The site on bleomycin resistance protein posed a problem of mixed chemistry. Aromatic and aliphatic side chains lay among acidic and basic ones, across helices, strands and loops. A binder had to cover nonpolar surface without stranding polar groups away from water or crowding like charges together. All structures and binding outcomes described here were computed, not measured.

Target sequence: MFKMNALVPELIVSDLGQSLRFYCDVLGFKVEYDRAEDKFAFLSFGNSQIMLEQDWHTDSPWRVGPLEPPFGRGMNLSIECPDALALAGALERAGYTLRQAVEERWYRSNDQHRGQRNFLVLDPDGYLLRFAEDLGWR

Starting binder: SRVERLKEMLERQANSFDDPELRAEIREFLAEVDSEESLEALRAEIRQGHREFLGVDGEPVSREEAAARLRERVRALRAAAR

This is the structural model for those sequences.
Amino acid sequence: MFKMNALVPELIVSDLGQSLRFYCDVLGFKVEYDRAEDKFAFLSFGNSQIMLEQDWHTDSPWRVGPLEPPFGRGMNLSIECPDALALAGALERAGYTLRQAVEERWYRSNDQHRGQRNFLVLDPDGYLLRFAEDLGWR
Amino acid sequence: SRVERLKEMLERQANSFDDPELRAEIREFLAEVDSEESLEALRAEIRQGHREFLGVDGEPVSREEAAARLRERVRALRAAAR
């Protein structure tokens, strides 16, 4: 039924239940499938997809070194959304603090300007997320 | 073109509802309409559905219900655009 993207980030998480509350209950990501025995979930949000997995062993090939919060230092995930203000509001109502408040910017591209409304938030393990709403061209 | 990019964005945003009937309705609207005014109207309706699902203006509704409401609003937009 669902089609896997050519690139799907996988995030190692400290507590899958906590991560699922953040991504699914608060932000509205959908669980496409999971494997409880692996503490694994495959999530989607529009066309964006991520995988979450808890409790890898220290001798796993997935673990390339010690992990200490914040996880994912040096990268971010930019996720398209239809309404950045609505997502930011949902996060704040649930008690999460945005790392950067919603901003609207218009970028010149040739003879036109493209608008975006975006914000930054850290997930429960510190992975940096940028939610970006495309405002179109003017 | 700017219209084509806007159409692609709107179709992707509708995917958030995970509803094949909504996707079909959106595709038919996009095949019939090229005016930016009508496309911005569709964008506003999709945004409203997302706000309902997230509970911005009240009690959140299920993804299924938000999609159903959006399908009816898109049908109304299509009728008005004819």

The starting design, an 82-residue minibinder, could not be placed on the target with confidence. Each step made substitutions in the parent sequence, the best design up to that point, and was judged against it.

## Step 1: R63P

With R63P introduced in helix 4, the predicted verdict for binding was impairment. Neither version had a reliable pose, so no contact explained it. Proline lacks a backbone NH and may have disturbed the helix. The starting sequence remained the parent.

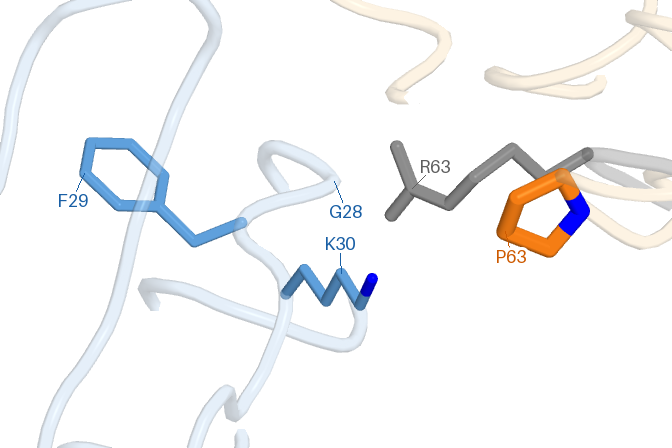
R63P near target G28, F29 and K30, with the old side chain gray, the new one orange and target residues blue. Here and below, any dashes link polar atoms that lie close in one sampled model; a bond that most other predictions lack is treated as absent in the text.

## Step 2: M9D and E59G

The computed binding call for M9D in helix 1 and E59G in a loop was a loss. The pair replaced a nonpolar side chain with a charge and added backbone flexibility, but with the pose still uncertain, neither could be blamed. Both were dropped.

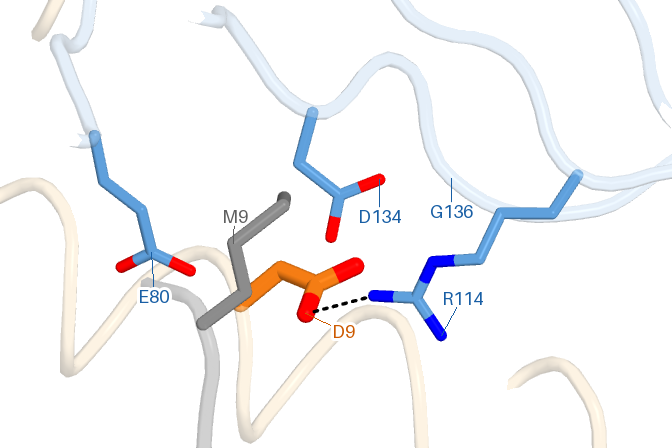
M9D near target E80, R114, D134 and G136.

## Step 3: M9K and L54Q

For M9K in helix 1 and L54Q in helix 3, the direction of predicted binding was downward. Both exchanged hydrophobic side chains for polar ones, possibly removing surface useful for folding or binding. No dependable pose emerged to test that idea, and the parent stood.

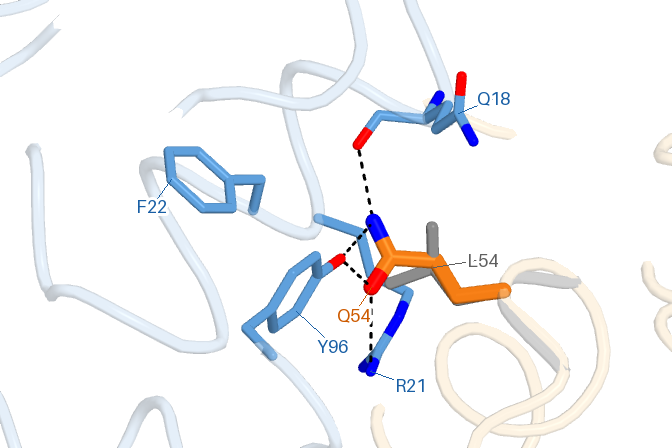
L54Q with target Q18, R21, F22 and Y96, the old binder laid onto the new pose.

## Step 4: R47L

When the binder carried R47L in helix 3, its modelled affinity fell. Leucine removed a positive charge and its hydrogen-bond donors, but the binder's placement was unresolved before and after, leaving the cause open. R47 was retained.

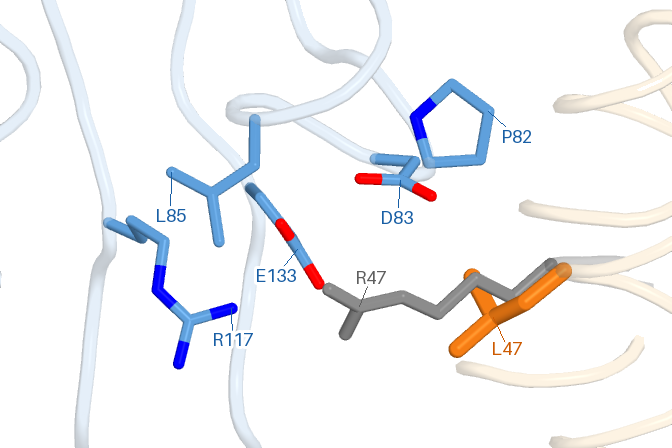
R47L near target P82, D83, L85, R117 and E133.

## Step 5: S16Y

Introducing S16Y in helix 1 drew a verdict of improved predicted binding. A confident pose appeared, with the tyrosine resting against target F45, G46, C81 and P82 and hydrogen-bonding to the backbone of E80 and C81. Its ring and hydroxyl probably supplied an anchor that serine was too short to provide. Y16 entered the parent sequence.

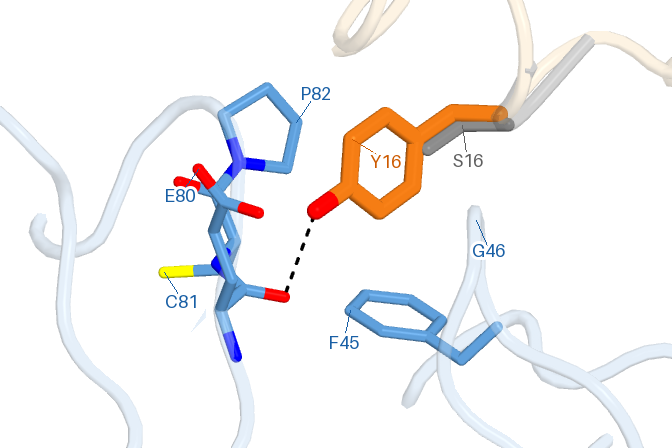
S16Y with target F45, G46, E80, C81 and P82.

## Step 6: Y16H and H50R

The call for Y16H in helix 1 with H50R in helix 3 was a large predicted loss. The pose became uncertain. In the parent, Y16 had lain against target F45 and its neighbours, and H50 against target P82 and L87. A smaller ring at 16 or a charge at 50 could each have suited these largely nonpolar surfaces poorly. Neither was kept.

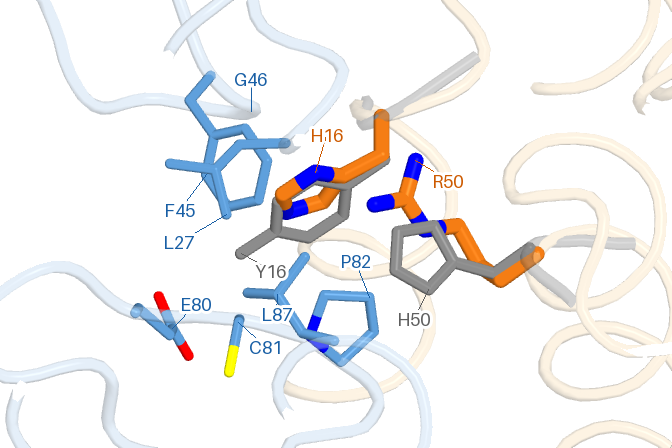
Y16H and H50R with target L27, F45, G46, E80, C81, P82 and L87.

## Step 7: Q13L and Y16K

With Q13L and Y16K, both in helix 1, computed binding went steeply downward. Binder Q13 had leaned on target P82, which Y16 also touched, and the variant had no trustworthy pose. Replacing the ring with a flexible, charged lysine was a plausible cause, though the leucine's share was unknown. The parent was unchanged.

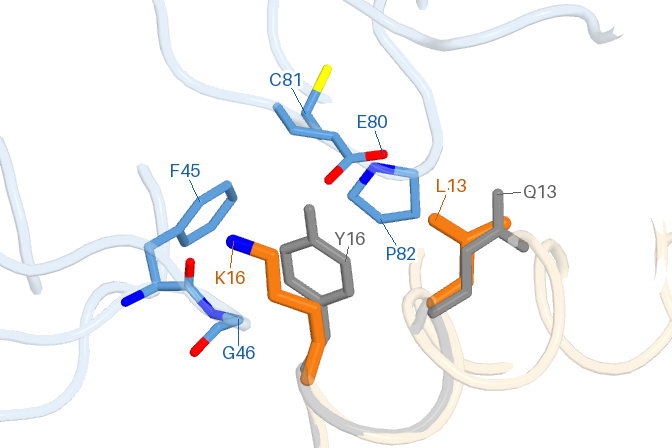
Y16K and Q13L with target F45, G46, E80, C81 and P82, the variant laid onto the earlier design's pose.

## Step 8: R2Y and R63F

Once the binder carried R2Y in helix 1 and R63F in helix 4, its expected affinity dropped. R2 had only grazed target W137, while R63 had hydrogen-bonded to the backbone of target G28, which a phenylalanine side chain cannot do. That may have mattered, but the variant's pose was unreliable and the effects were inseparable. Both arginines stayed.

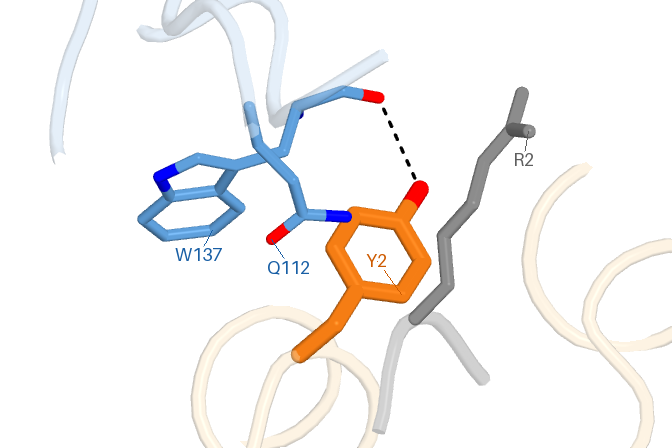
R2Y near target Q112 and W137.

## Step 9: Y16E

For Y16E alone, the predicted verdict was severe impairment. The confident pose vanished along with the tyrosine. Glutamate offered no ring to cover target F45 and P82, could not donate a hydrogen bond to backbone carbonyls, and may have been repelled by target E80. This isolated position 16 as important, and Y16 was retained.

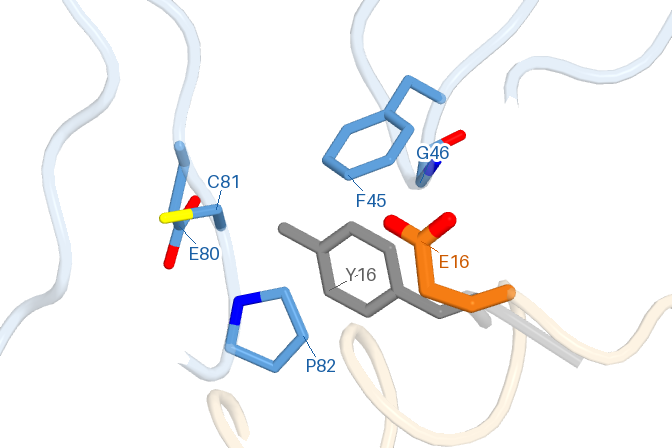
Y16E with target F45, G46, E80, C81 and P82.

## Step 10: R51W and R63E

The modelled call for R51W in helix 3 with R63E in helix 4 was a heavy loss. R51 had brushed target D83 and A86, and R63 had bonded to the target's G28 backbone. No credible pose remained. The added bulk at 51, the reversed charge at 63 or both could have been responsible, and the pair was discarded.

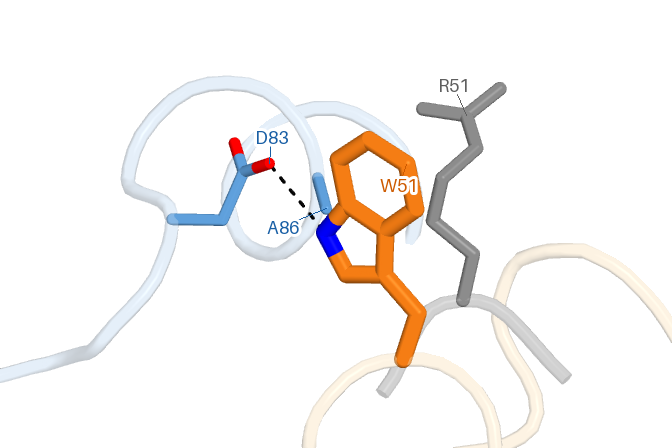
R51W near target D83 and A86.

## Step 11: R51E

Under R51E, predicted binding moved in neither direction to any real extent. Arginine's light touch on target D83 and A86 gave way to a negative charge close to D83, and binder Y16 lost its hydrogen bond to the target's C81 backbone. Position 51 was perhaps exposed enough for water to screen the repulsion. The parent kept R51.

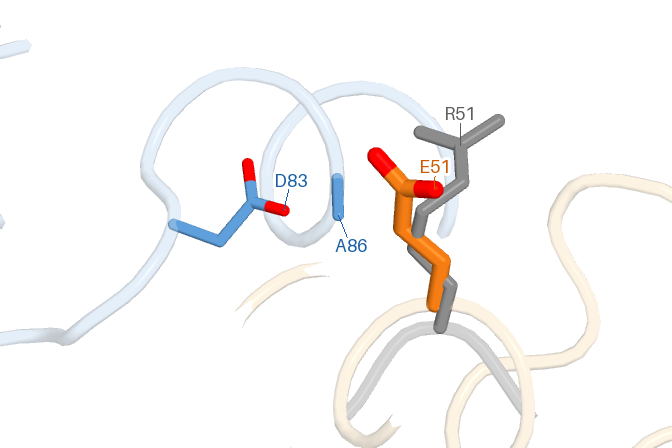
R51E near target D83 and A86.

## Step 12: R63E

When the binder carried R63E alone, its computed affinity declined. The glutamate lay against target K30 and formed a salt bridge with it, while binder R47 gained a hydrogen bond to the target's P82 backbone. However, the bond to target G28 was gone, and binder D18 lost its own bridge to K30. The new ion pair apparently just displaced an existing one. The decline was milder than in step 10, suggesting that R51W had added harm there. R63 stayed.

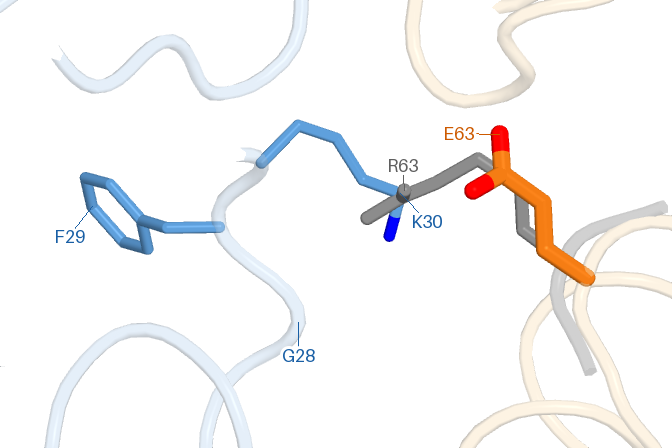
R63E with target G28, F29 and K30.

## Step 13: Y16N

With Y16N introduced, the verdict was weaker predicted binding. Asparagine still touched target F45 and P82, but hydrogen-bonded to the backbone of G46 instead of E80 and C81. Binder N15 lost contact with G46, and binder R12 approached the like-charged target R114. A small neutral amide seemed able to hold a pose where glutamate had not, while covering less surface than tyrosine. Y16 remained.

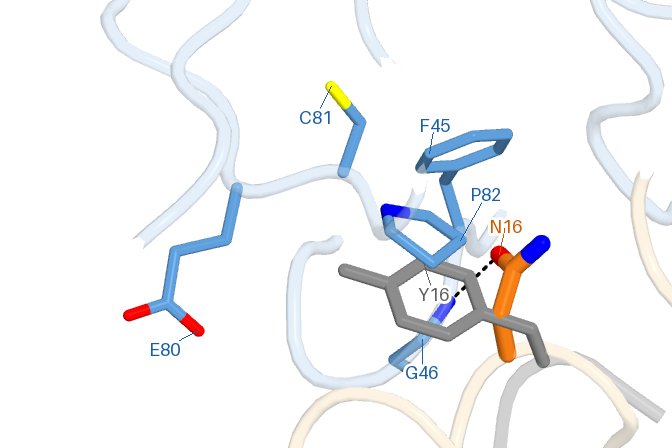
Y16N with target F45, G46, E80, C81 and P82.

## Step 14: R51K

The computed call for R51K was essentially no change. Lysine skimmed target D83 and A86 as arginine had. Elsewhere, binder R12 settled against target E80 and binder H50 slipped off target L87. Together with R51E, this suggested that charge at 51 mattered little in this parent, which was kept.

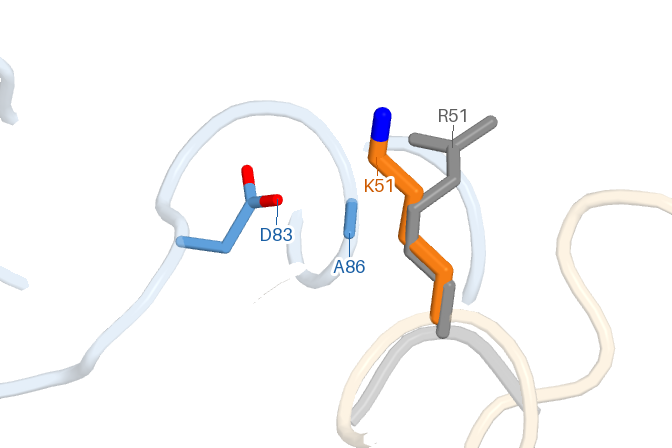
R51K near target D83 and A86.

## Step 15: R47E

R47E sent predicted binding downward. The arginine had formed salt bridges with target D83 and E133, despite lying near target R117, and the variant could not be confidently placed. Glutamate would have faced those acids with a like charge. Since leucine had also fared worse here, the positive charge itself seemed valuable, and R47 stayed.

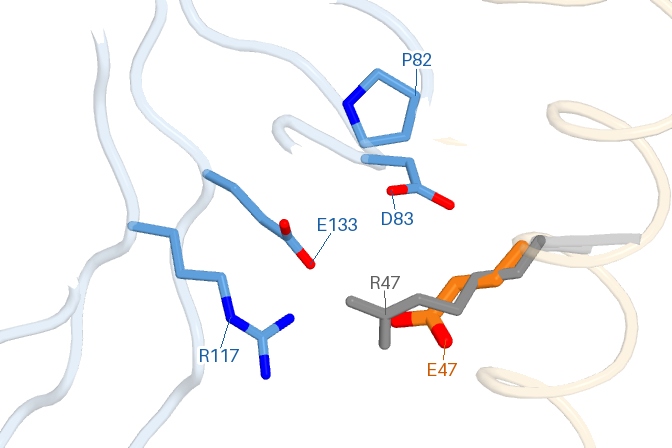
R47E with target P82, D83, R117 and E133.

## Step 16: L54I and G55W

With L54I in helix 3 and G55W in the following loop, the binder's expected affinity held about steady. Isoleucine kept leucine's contact with target L87 but not A86, while tryptophan lay against target R93, which glycine had scarcely reached. Binder F53 left target G28, and binder R12 neared target R114. Gains and losses may have cancelled, and neither substitution was adopted.

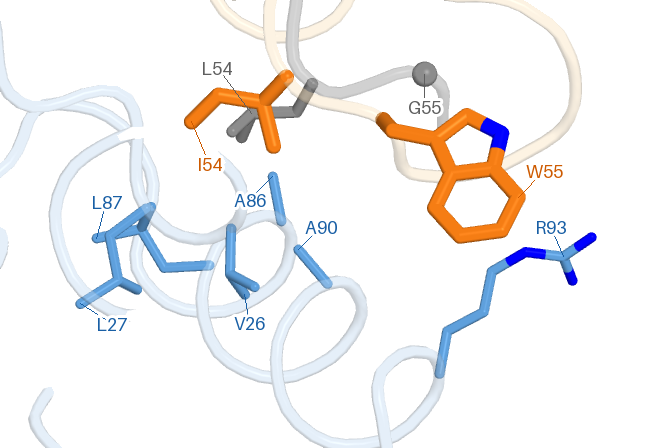
L54I and G55W with target V26, L27, A86, L87, A90 and R93.

## Step 17: R5Q and H50F

For R5Q in helix 1 with H50F in helix 3, the predicted verdict was a large improvement. Position 5 stayed against target W137, and its hydrogen bond moved from target Q112 to W137. Phenylalanine kept histidine's contacts with target P82 and L87 and extended them to F45 and D83. A fully nonpolar ring plausibly suited this patch better, although the substitutions were not tested separately. Both joined the parent sequence.

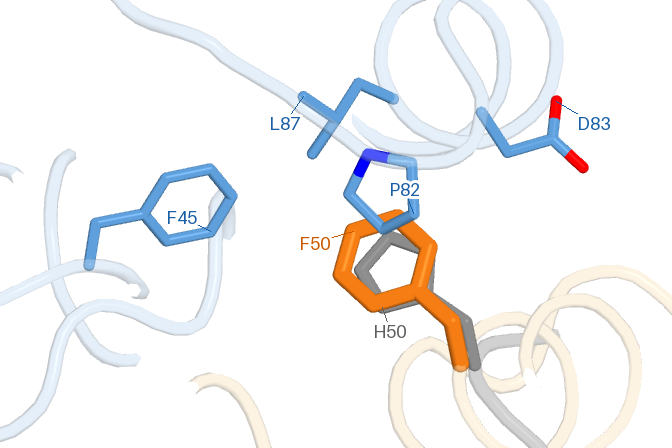
H50F with target F45, P82, D83 and L87.

## Step 18: E45Q and F53R

The modelled call for E45Q and F53R, both in helix 3, was a gain. Binder position 45 made no lasting target contact in either form, and R53 only grazed target C24 and G28, where F53 had rested on G28. Binder Y16 gained a hydrogen bond to the G28 backbone but lost the one to target E80, and both it and binder N15 left target G46. These contacts did not explain the gain, though a more positive binder may have suited the site's acids. Both substitutions were carried forward.

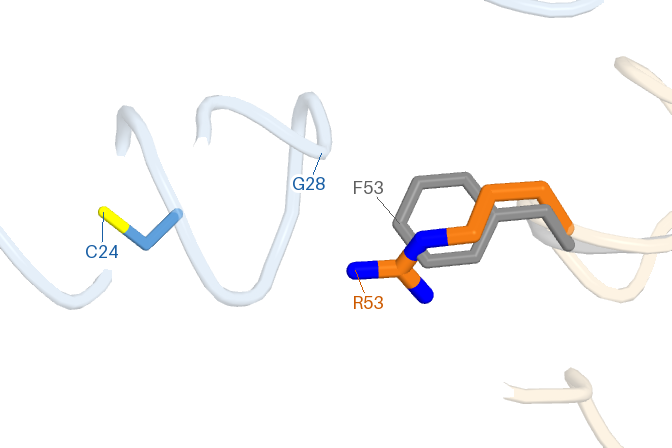
F53R near target C24 and G28.

## Step 19: Q5R and L54I

For Q5R in helix 1 and L54I in helix 3, computed binding stayed roughly level. Arginine still lay against target W137, without glutamine's hydrogen bond, and isoleucine met target A86 and L87 as leucine had. Binder R2 gained contact with target Q112, and binder F50 with A86. Restoring R5 at no evident cost hinted that H50F had driven step 17, though the accompanying changes left that unproven. The parent was retained.

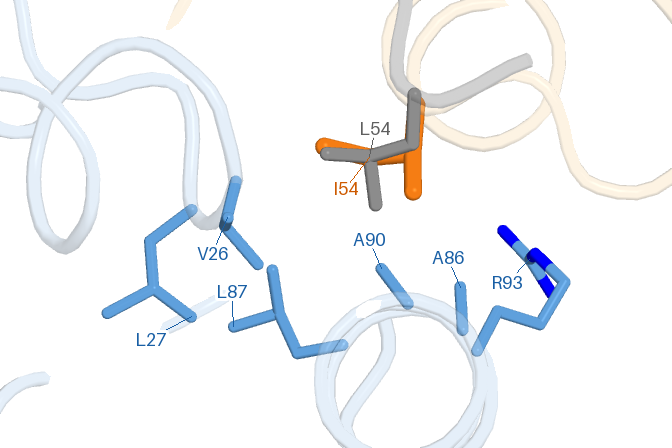
L54I with target V26, L27, A86, L87, A90 and R93.

## The resulting design

The best design came from step 18 and carried R5Q, S16Y, E45Q, H50F and F53R. Its interface was modelled with confidence, and its predicted binding was far better than that of the start.

Final binder: SRVEQLKEMLERQANYFDDPELRAEIREFLAEVDSEESLEALRAQIRQGFRERLGVDGEPVSREEAAARLRERVRALRAAAR

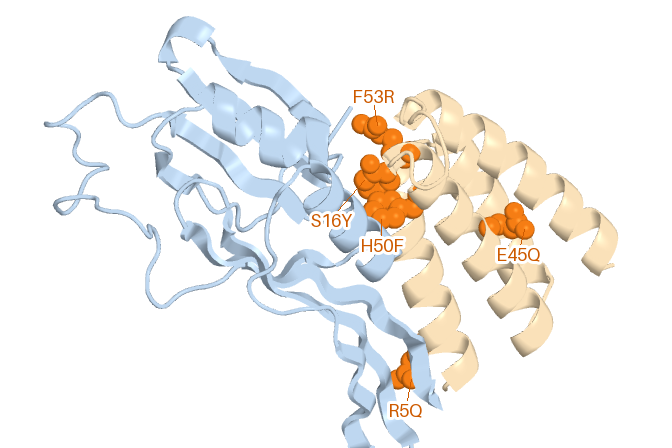
The whole final complex, with the target pale blue, the binder pale orange and side chains that differ from the start as orange spheres.

## What the target wanted from a binder

The predictions favored aromatic residues from helices 1 and 3 meeting at target F45. At binder position 16, tyrosine did best, probably by combining a broad ring with a hydrogen bond to the target backbone. At 50, phenylalanine covered target F45, P82 and L87, with leucine or isoleucine at 54 continuing the nonpolar surface over A86 and L87. Binder M9 lay against target D134 and L135, and position 5 met target W137 as either glutamine or arginine.

Around this core, the models favored complementary charge. Binder R47 bridged target D83 and E133, and binder R63 bonded to the target's G28 backbone while leaving K30 to pair with binder D18. Binder R12 paired with target E80 and D134, and binder R43 with E133, though neither was varied. Position 51 tolerated either charge when tested, but its arginine bridged target D83 in the final model.

The predictions argued against small or charged residues at 16, removing the positive charge at 47, and an acid or proline at 63. Tryptophan at 51 and charge at 9 or 50 were also suspect, although each was seen only alongside another substitution.